The target surface covered by this binder combines a helical face, which carries both charged and greasy side chains, with neighbouring loops. The target is a putative beta-lactamase-inhibitor-like, PepSY-like domain-containing protein from Capnocytophaga; the binder is a 92-residue minibinder. All structures and binding outcomes given here are computed by a model, and none has been measured.

Target sequence: MKYFLLLIVATLTFSAASAQNKKITFNDLPSEAINYIDNRSLANDITSVWKNTNDNIYTVIFNDGTEIEFNNNGEWKEAKINNEKFSVFLVPEKVLGYIQANYPLESVRKVSRNLDKKGYKTELSNKKELNFDENFNFVKAR

Starting binder sequence: SEEELIREAEEVLKELEEMEREARSDRNLYRQIRELKKFVIYLIFQFKVAKKLKEGERIRLIKRLRRLLKDSKKELKRLKIKVKRLKRRRKK

This is the structural model for those sequences.
């Protein structure tokens, strides 16, 4: 009963966000995304894998509710984070170091990167948004 | 204590550094060890930050970090098995 309710809640949070998402298998991901996940020993922590048929964005949903979006080339671009290990995997060391030093009680809840301009945007658990440039220097907080 | 947890995490890091050298010939295993090493370094830094916090904040952060360190030790154990298998294959 508990596991059934958890499955429904996880499905509702993601499925309600997009009607164009098609459930796929892990092996249907682009090879770069598969390698990213395998290199971090995360494959056993996956609940479901989805493909948006309109923009070919792939979403991997993990057992803890963490979601990682990959583009069609298998490059991660955005994540909703529920476990600090994903912050370490996704956020450059200098960016994470700044957050650890200045916001020690906060965790990173969202991270995104611009693959063209190489900047990073983070949202902390206190809702503060921090922007970093391509050299990992702090730009601003909002 | 925070000092005890820091020493505990530093022992995990030392083991990972040894395993990293031994696993250089297996690209995937090497990367898995490196990623866990990054995470343990993160934990050590967080324990040090926790020492500077007020008691209530320190207690909450340490409770979370202790759980994360316990999970890292479980992963270390899994990776050790893979390194032992790699060493056997090299000896023939």
């Amino acid at each position: 009963m508990k596991y059934f309710l958890l499955l429904i809640v996880a499905t509702l949070t993601f499925s309600a966000a997009s009607a164009q998402n098609k459930k796929i298998t892990f092996n249907d991901l682009p090879s770069e995304a598969i390698n990213y996940i395998d290199n971090r020993s995360l494959a056993n922590d996956i609940t479901s894998v989805w493909k948006n048929t309109n923009d070919n964005i792939y979403t991997v949903i993990f057992n803890d509710g963490t979601e990682i979006e990959f583009n069609n080339n298998g490059e991660w671009k955005e994540a909703k984070i529920n476990n600090e290990k994903f912050s370490v995997f996704l956020v450059p060391e200098k960016v994470l170091g700044y957050i650890q030093a200045n916001y020690p009680l906060e965790s990173v809840r969202k991270v995104s990167r611009n693959l063209d301009k190489k900047g990073y945007k983070t949202e902390l658990s206190n809702k503060k948004e921090l922007n970093f440039d391509e050299n990992f220097n702090f730009v601003k907080a909002r | 204590s925070e000092e005890e947890l820091i020493r505990e995490a530093e022992e995990v890091l030392k083991e990972l550094e040894e395993m990293e050298r031994e696993a250089r010939s297996d690209r995937n295993l090497y990367r898995q060890i490196r990623e866990l090493k990054k995470f343990v370094i993160y934990l050590i830094f967080q324990f040090k930050v926790a020492k500077k916090l007020k008691e209530g904040e320190r207690i909450r952060l340490i409770k979370r970090l202790r759980r994360l360190l316990k999970d890292s030790k479980k992963e270390l154990k899994r990776l050790k098995i893979k390194v032992k298998r790699l060493k056997r294959r090299r000896k023939k």

On the target, the helical part of the site includes R40, E84, K85, V88, F89, L96 and Q100. The loops add S41, N44 and N83 on one side and P104 and L105 on another. In the starting binder, helix 2 supplies most of the interface. Its E35 forms a salt bridge with target R40, F39 packs against K85 and V88, and Y42 spans E84, V88, L96 and Q100. F45 and Q46 meet Q100, while V49 and L53 meet P104. From helix 3, R64 pairs with E84, E57 reaches L105 and L68 lies against E84. The starting binder is the first current lead.

## Trial 1

For L61→Y, the model expects binding to fall, and the current lead stays. Binder L61, on helix 3, makes only marginal contact with target P104. The model finds no reliable placement for the tyrosine variant, so its contacts cannot be read. The larger ring may be hard to fit at this edge.

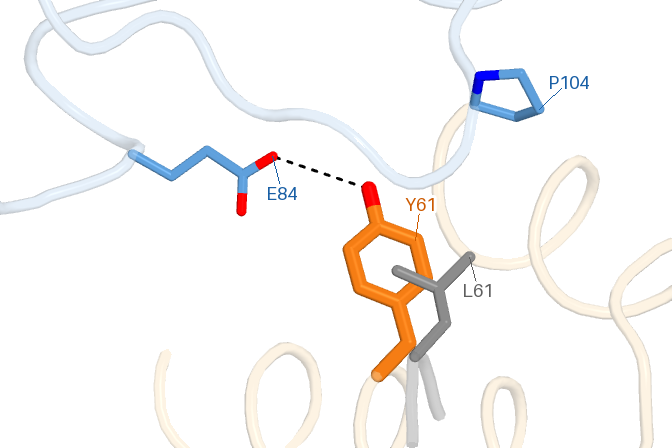
Close-up of L61→Y, with the old side chain in gray, the new one in orange and target residues E84 and P104 in blue. Dashes in these pictures mark polar contacts in a single prediction; the discussion ignores those that don't recur across predictions.

## Trial 2

Incorporating E35→T and R64→P together is predicted to reduce affinity by a large margin; the current lead is unchanged. Binder E35 pairs with target R40 and touches F89, while R64 on helix 3 pairs with E84. Neither threonine nor proline carries a charge, so both salt bridges become impossible, a likely contributor to the drop. The variant has no dependable modelled pose, and the two effects cannot be separated.

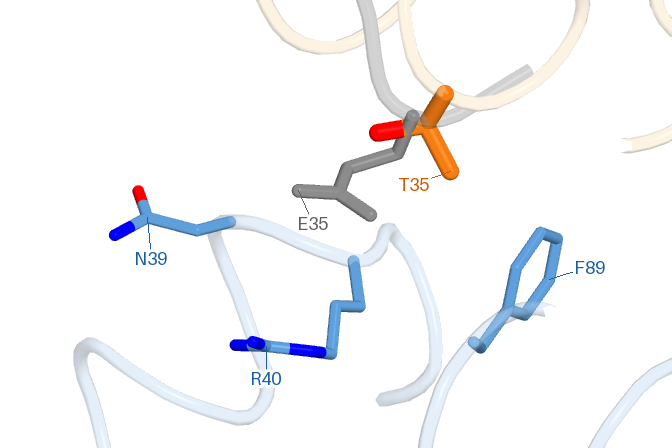
Close-up of E35→T beside target residues N39, R40 and F89.

## Trial 3

Record for E35→Q with Q46→M, both on helix 2. Predicted outcome: gain of affinity, making this the current lead. Binder Q35 gives up the salt bridge with target R40 but hydrogen-bonds to that residue's backbone and still packs on R40 and F89. M46 loses a hydrogen bond to Q100, keeps packing there and adds P104. Methionine's greasy chain plausibly suits the proline, though the trial does not show which substitution helps.

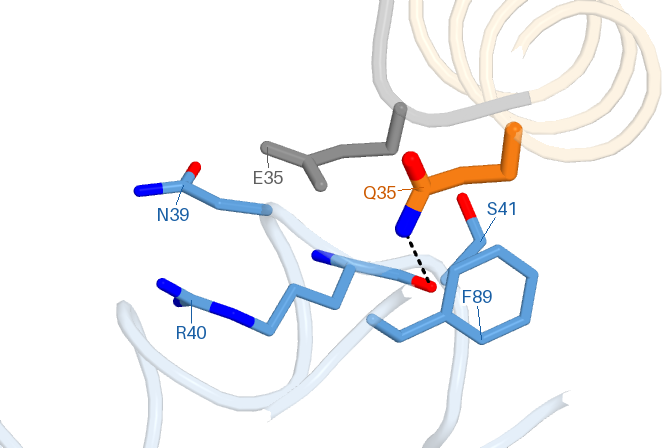
Close-up of E35→Q beside target residues N39, R40, S41 and F89.

## Trial 4

Annotation for the binder: Y42→L, L53→Y and L61→M together make it bind the target much worse, by prediction, and the current lead remains. Binder Y42 hydrogen-bonds to target E84 and packs across E84, V88, L96 and Q100. L53, in a loop, packs on P104, and L61 lies at the margin of P104 and L105. Leucine at 42 lacks the hydroxyl needed for the E84 hydrogen bond, which may contribute. With no trustworthy pose, the share of each substitution stays unknown.

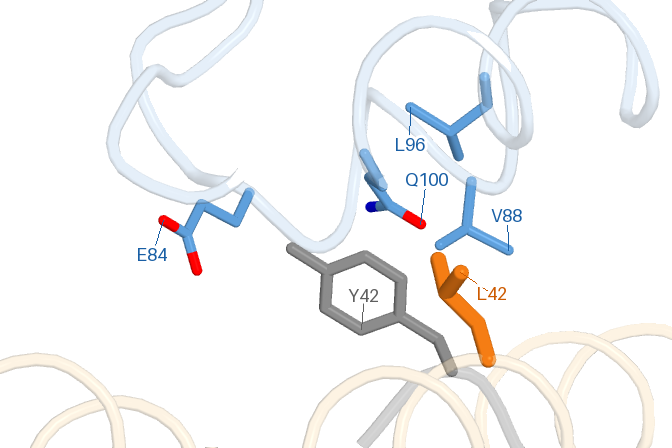
Close-up of Y42→L beside target residues E84, V88, L96 and Q100.

## Trial 5

Introduced into the binder, V49→T gives a predicted affinity that is improved, and the variant becomes the current lead. Position 49 lies late in helix 2 and packs on target P104 both before and after. Threonine is close to valine in size but more polar. The listed contacts do not account for the gain.

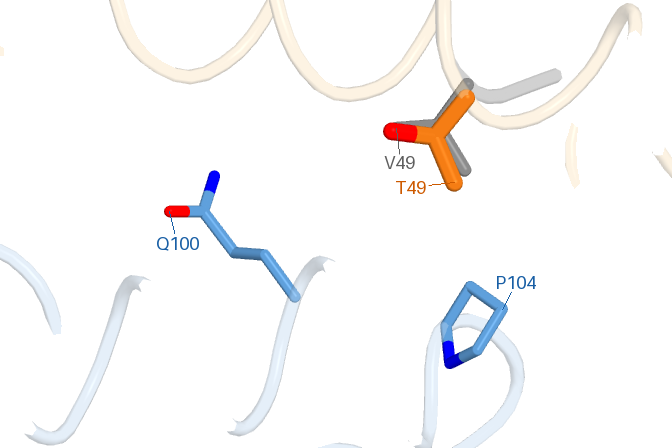
Close-up of V49→T beside target residues Q100 and P104.

## Trial 6

For Q35→N with D71→E, the model expects binding to rise, and the pair is carried forward. Binder N35 keeps its predecessor's hydrogen bond to the backbone of target R40 and its packing on F89, using a shorter side chain with the same amide group. On helix 3, position 71 has no steady target contact with either acid. The contacts therefore leave the improvement unexplained, and neither substitution is isolated.

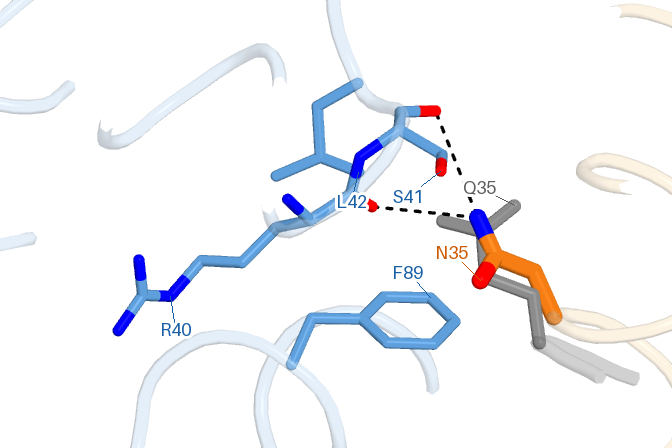
Close-up of Q35→N beside target residues R40, S41, L42 and F89.

## Trial 7

Incorporating R31→G and E75→D is predicted to boost affinity, which gives a new current lead. Binder R31, near the start of helix 2, packs on target S41; glycine, with no side chain to extend, leaves only a faint contact. On helix 3, D75 preserves the salt bridge that E75 makes with K85, as its retained negative charge allows. Nothing in these contacts explains the gain or assigns it to one position.

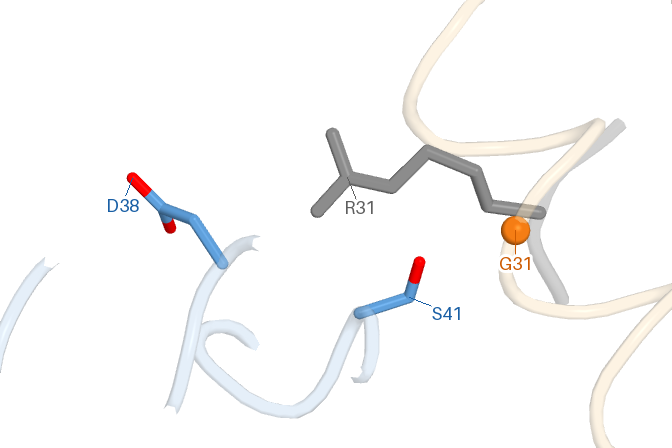
Close-up of R31→G beside target residues D38 and S41.

## Trial 8

Record for K38→M with F45→S, both on helix 2. Predicted outcome: no clear change in affinity, so the current lead stays. Binder M38 packs on target V88, which K38 only grazes. S45 exchanges the packing of F45 on Q100 for a hydrogen bond to the same residue, while neighbouring Y42 stops packing on Q100. These gains and losses may roughly cancel.

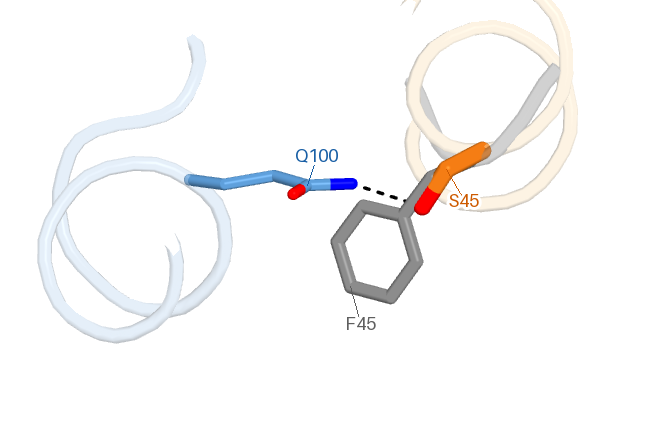
Close-up of F45→S beside target residue Q100.

## Trial 9

Annotation for the binder: E8→Q, F39→E and F45→S together make it bind the target better, by prediction, and the set becomes the current lead. Position 8, on helix 1, has no steady target contact before or after. On helix 2, F39 packs on target K85 and V88, whereas E39 packs on K85 and F89 and forms a salt bridge with K85. S45 again hydrogen-bonds to Q100 in place of packing.

Elsewhere, binder Q32 gains N44, K38 gains F89 and Y42 gains K85, while M46, T49 and R64 lose contacts with P104. The opposite charges of E39 and K85 offer a plausible reason for the gain, but the trial does not isolate F39→E.

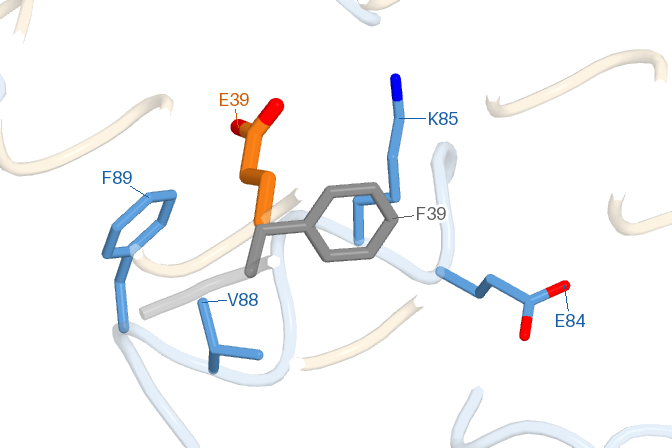
Close-up of F39→E beside target residues E84, K85, V88 and F89.

## Trial 10

Introduced into the binder, L61→M gives a predicted affinity that is essentially conserved, and the current lead is retained. On helix 3, M61 packs on target P104, where L61 has only slight contact with P104 and L105. Binder T49 regains P104, but Q32 loses N44. Methionine is tolerated here, yet the added packing brings no clear predicted benefit.

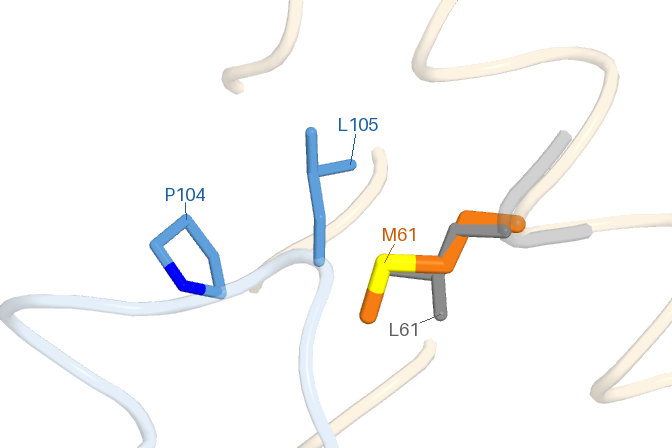
Close-up of L61→M beside target residues P104 and L105.

## Trial 11

For G31→L with L68→A, the model expects binding to fall sharply, so the current lead stands. Binder L31 packs on target S41, which G31 scarcely meets. On helix 3, L68 packs on E84 and K85 and its backbone hydrogen-bonds to K85; A68 has no steady target contact. Also lost are the hydrogen bond from Y42 to E84 and the salt bridge from E71 to K85. Alanine's small side chain probably leaves too little packing at 68, although the effect of G31→L is not separated.

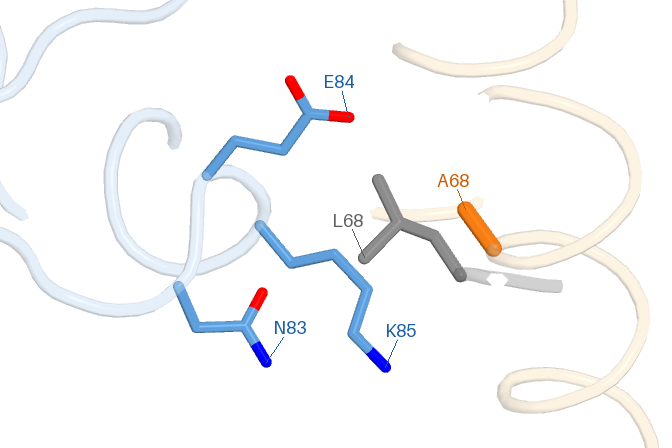
Close-up of L68→A beside target residues N83, E84 and K85.

## Trial 12

Incorporating N35→E alone is predicted to reduce affinity greatly, and the current lead is kept. Binder N35 hydrogen-bonds to the backbones of target R40 and S41 and packs on F89. E35 instead packs on R40 and forms a salt bridge with it. Q32 gains hydrogen bonds to S41 and the D38 backbone, but K38 loses F89 and E39 loses its packing on K85. The new charge pair apparently does not repay what the asparagine provides.

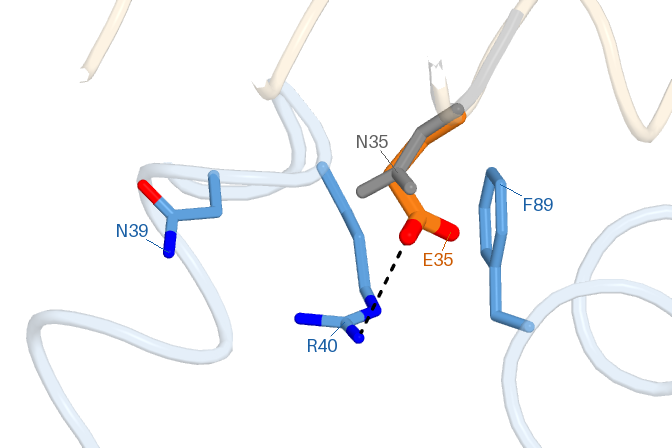
Close-up of N35→E beside target residues N39, R40 and F89, with the old binder laid onto the new pose.

## Trial 13

Record for K38→R, on helix 2. Predicted outcome: no clear change in affinity, with the current lead retained. Both side chains pack on target F89, and both are long and positively charged, which fits the neutral result. Binder Q32 loses its contact with N44, apparently at little cost.

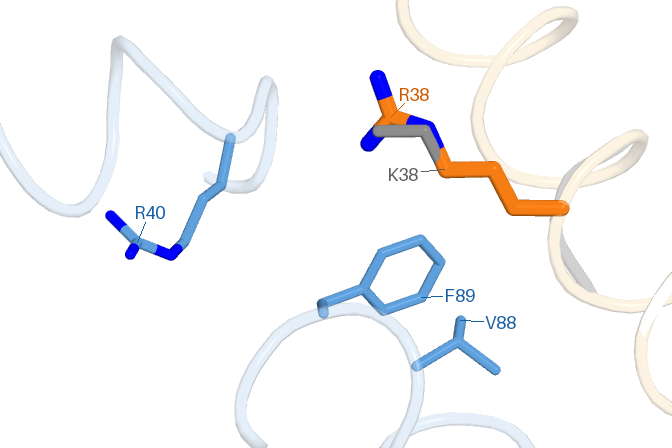
Close-up of K38→R beside target residues R40, V88 and F89.

## Trial 14

Annotation for the binder: Y42→K with E71→I makes it bind the target worse, by prediction, and the current lead stays. Binder Y42 hydrogen-bonds to target E84 and packs on E84, K85, V88 and L96. K42 keeps only L96 and adds a hydrogen bond to Q100. On helix 3, E71 hydrogen-bonds to N83 and pairs with K85; I71 merely packs on K85. Isoleucine cannot supply the negative charge that K85 meets in E71, a likely part of the loss, but the two substitutions are not separated.

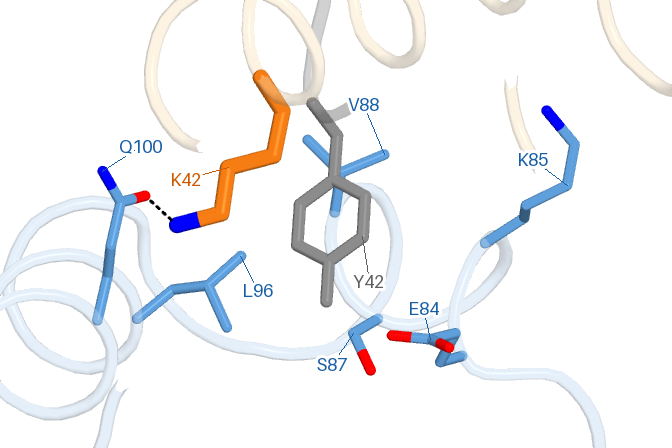
Close-up of Y42→K beside target residues E84, K85, S87, V88, L96 and Q100.

## Trial 15

Introduced into the binder, M46→I with L68→M gives a predicted affinity that is compromised, leaving the current lead in place. Binder M46 packs on target Q100, while I46 only skims E84 and Q100. M68 keeps every listed contact of L68 with E84 and K85. Isoleucine's shorter reach at 46 is the more visible explanation, though neither substitution is tested alone.

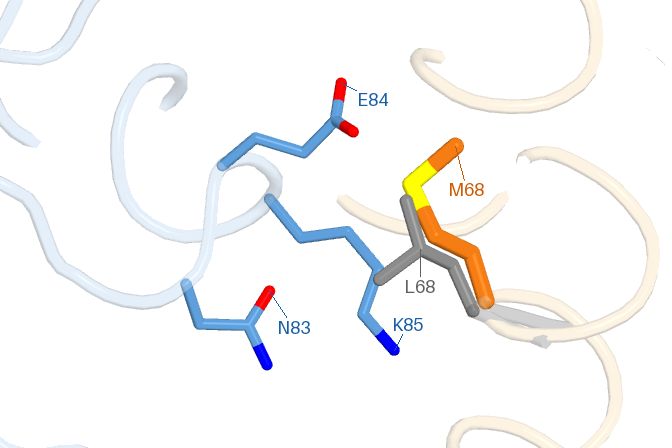
Close-up of L68→M beside target residues N83, E84 and K85.

## Trial 16

For N35→S, L61→I and S72→Q together, the model expects binding to fall, and the current lead is unchanged. Binder S35 keeps the hydrogen bond to the backbone of target R40 and the packing on F89, but loses the one to the S41 backbone. I61 packs on L105. On helix 3, Q72 loses the hydrogen bond that S72 makes to K85. The E39 salt bridge with K85 and the Y42 hydrogen bond to E84 also disappear. Fewer polar links to the charged patch may explain the decline, with no single substitution identified.

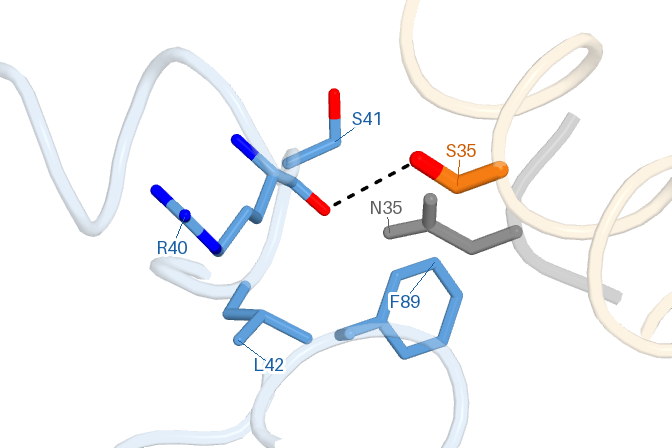
Close-up of N35→S beside target residues R40, S41, L42 and F89.

## Trial 17

Incorporating G31→P is not predicted to alter affinity appreciably, and the current lead remains. At this early helix 2 position, glycine and proline alike make only slight contact with target S41. Binder N35 loses its hydrogen bond to the R40 backbone, yet the contacts do not show what offsets that loss.

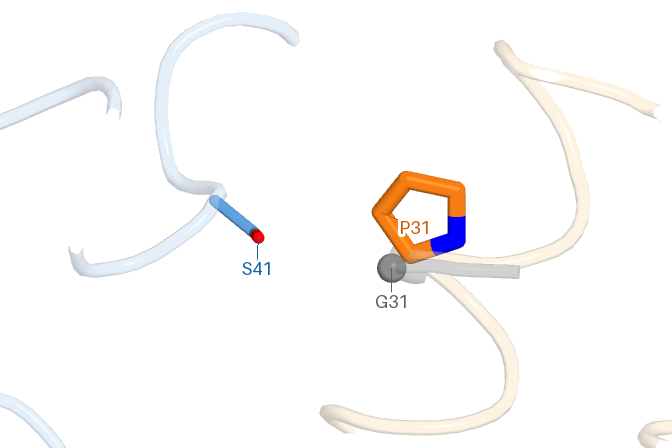
Close-up of G31→P beside target residue S41.

## Trial 18

Record for E57→W, on helix 3. Predicted outcome: no clear change in affinity, so the current lead stays. Both side chains pack on target L105, and binder Q32 loses N44. The large aromatic ring offers more greasy surface, but the model shows no clear return from it here.

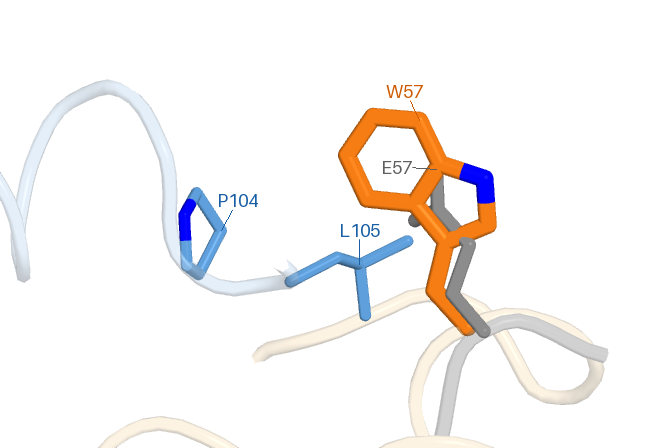
Close-up of E57→W beside target residues P104 and L105.

## What this target wants

The best design overall is the one formed in trial 9, with a large predicted improvement over the starting binder.

Final binder sequence: SEEELIRQAEEVLKELEEMEREARSDRNLYGQIRNLKKEVIYLISMFKTAKKLKEGERIRLIKRLRRLLKESKKDLKRLKIKVKRLKRRRKK

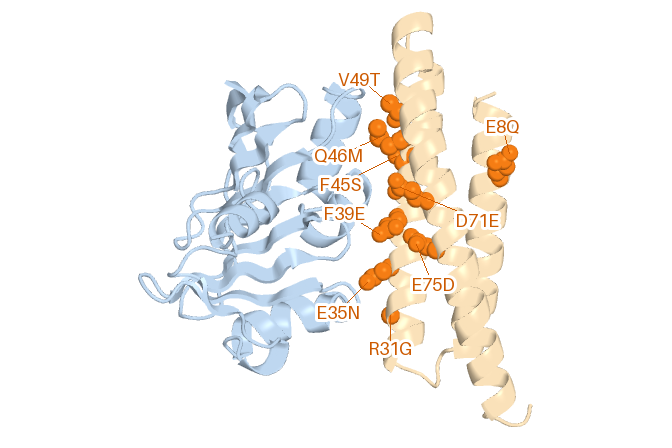
The whole final complex, with the target in pale blue, the binder in pale orange and side chains that differ from the start shown as orange spheres.

The predictions favor a binder that answers the charged patch at target E84 and K85 while keeping greasy contact around it. At binder position 42, tyrosine combines both roles; leucine and lysine appear only in losing combinations. Acids at 39 and 71 suit K85, and serine at 72 adds a hydrogen bond to it. Leucine at 68 packs over the patch, whereas alanine leaves it uncovered in a combination that falls sharply. R64 supplies the opposite charge for E84.

Near target R40 and F89, position 35 favors a short amide side chain. Asparagine reaches backbone and ring together, while glutamate alone causes a large predicted loss despite its salt bridge: matching a charge is not always enough. Methionine at 46 and serine at 45 both serve Q100, although neither is isolated as a source of improvement.

The rim around P104 and L105 is more forgiving. Threonine at 49 is favored over valine, methionine at 61 and tryptophan at 57 are neutral, and tyrosine at 61 is unfavorable. Position 31 accepts glycine or proline, and position 38 accepts lysine or arginine. The predictions advise against trading the polar links to E84 and K85 for greasy bulk, or assuming that an added contact means tighter binding.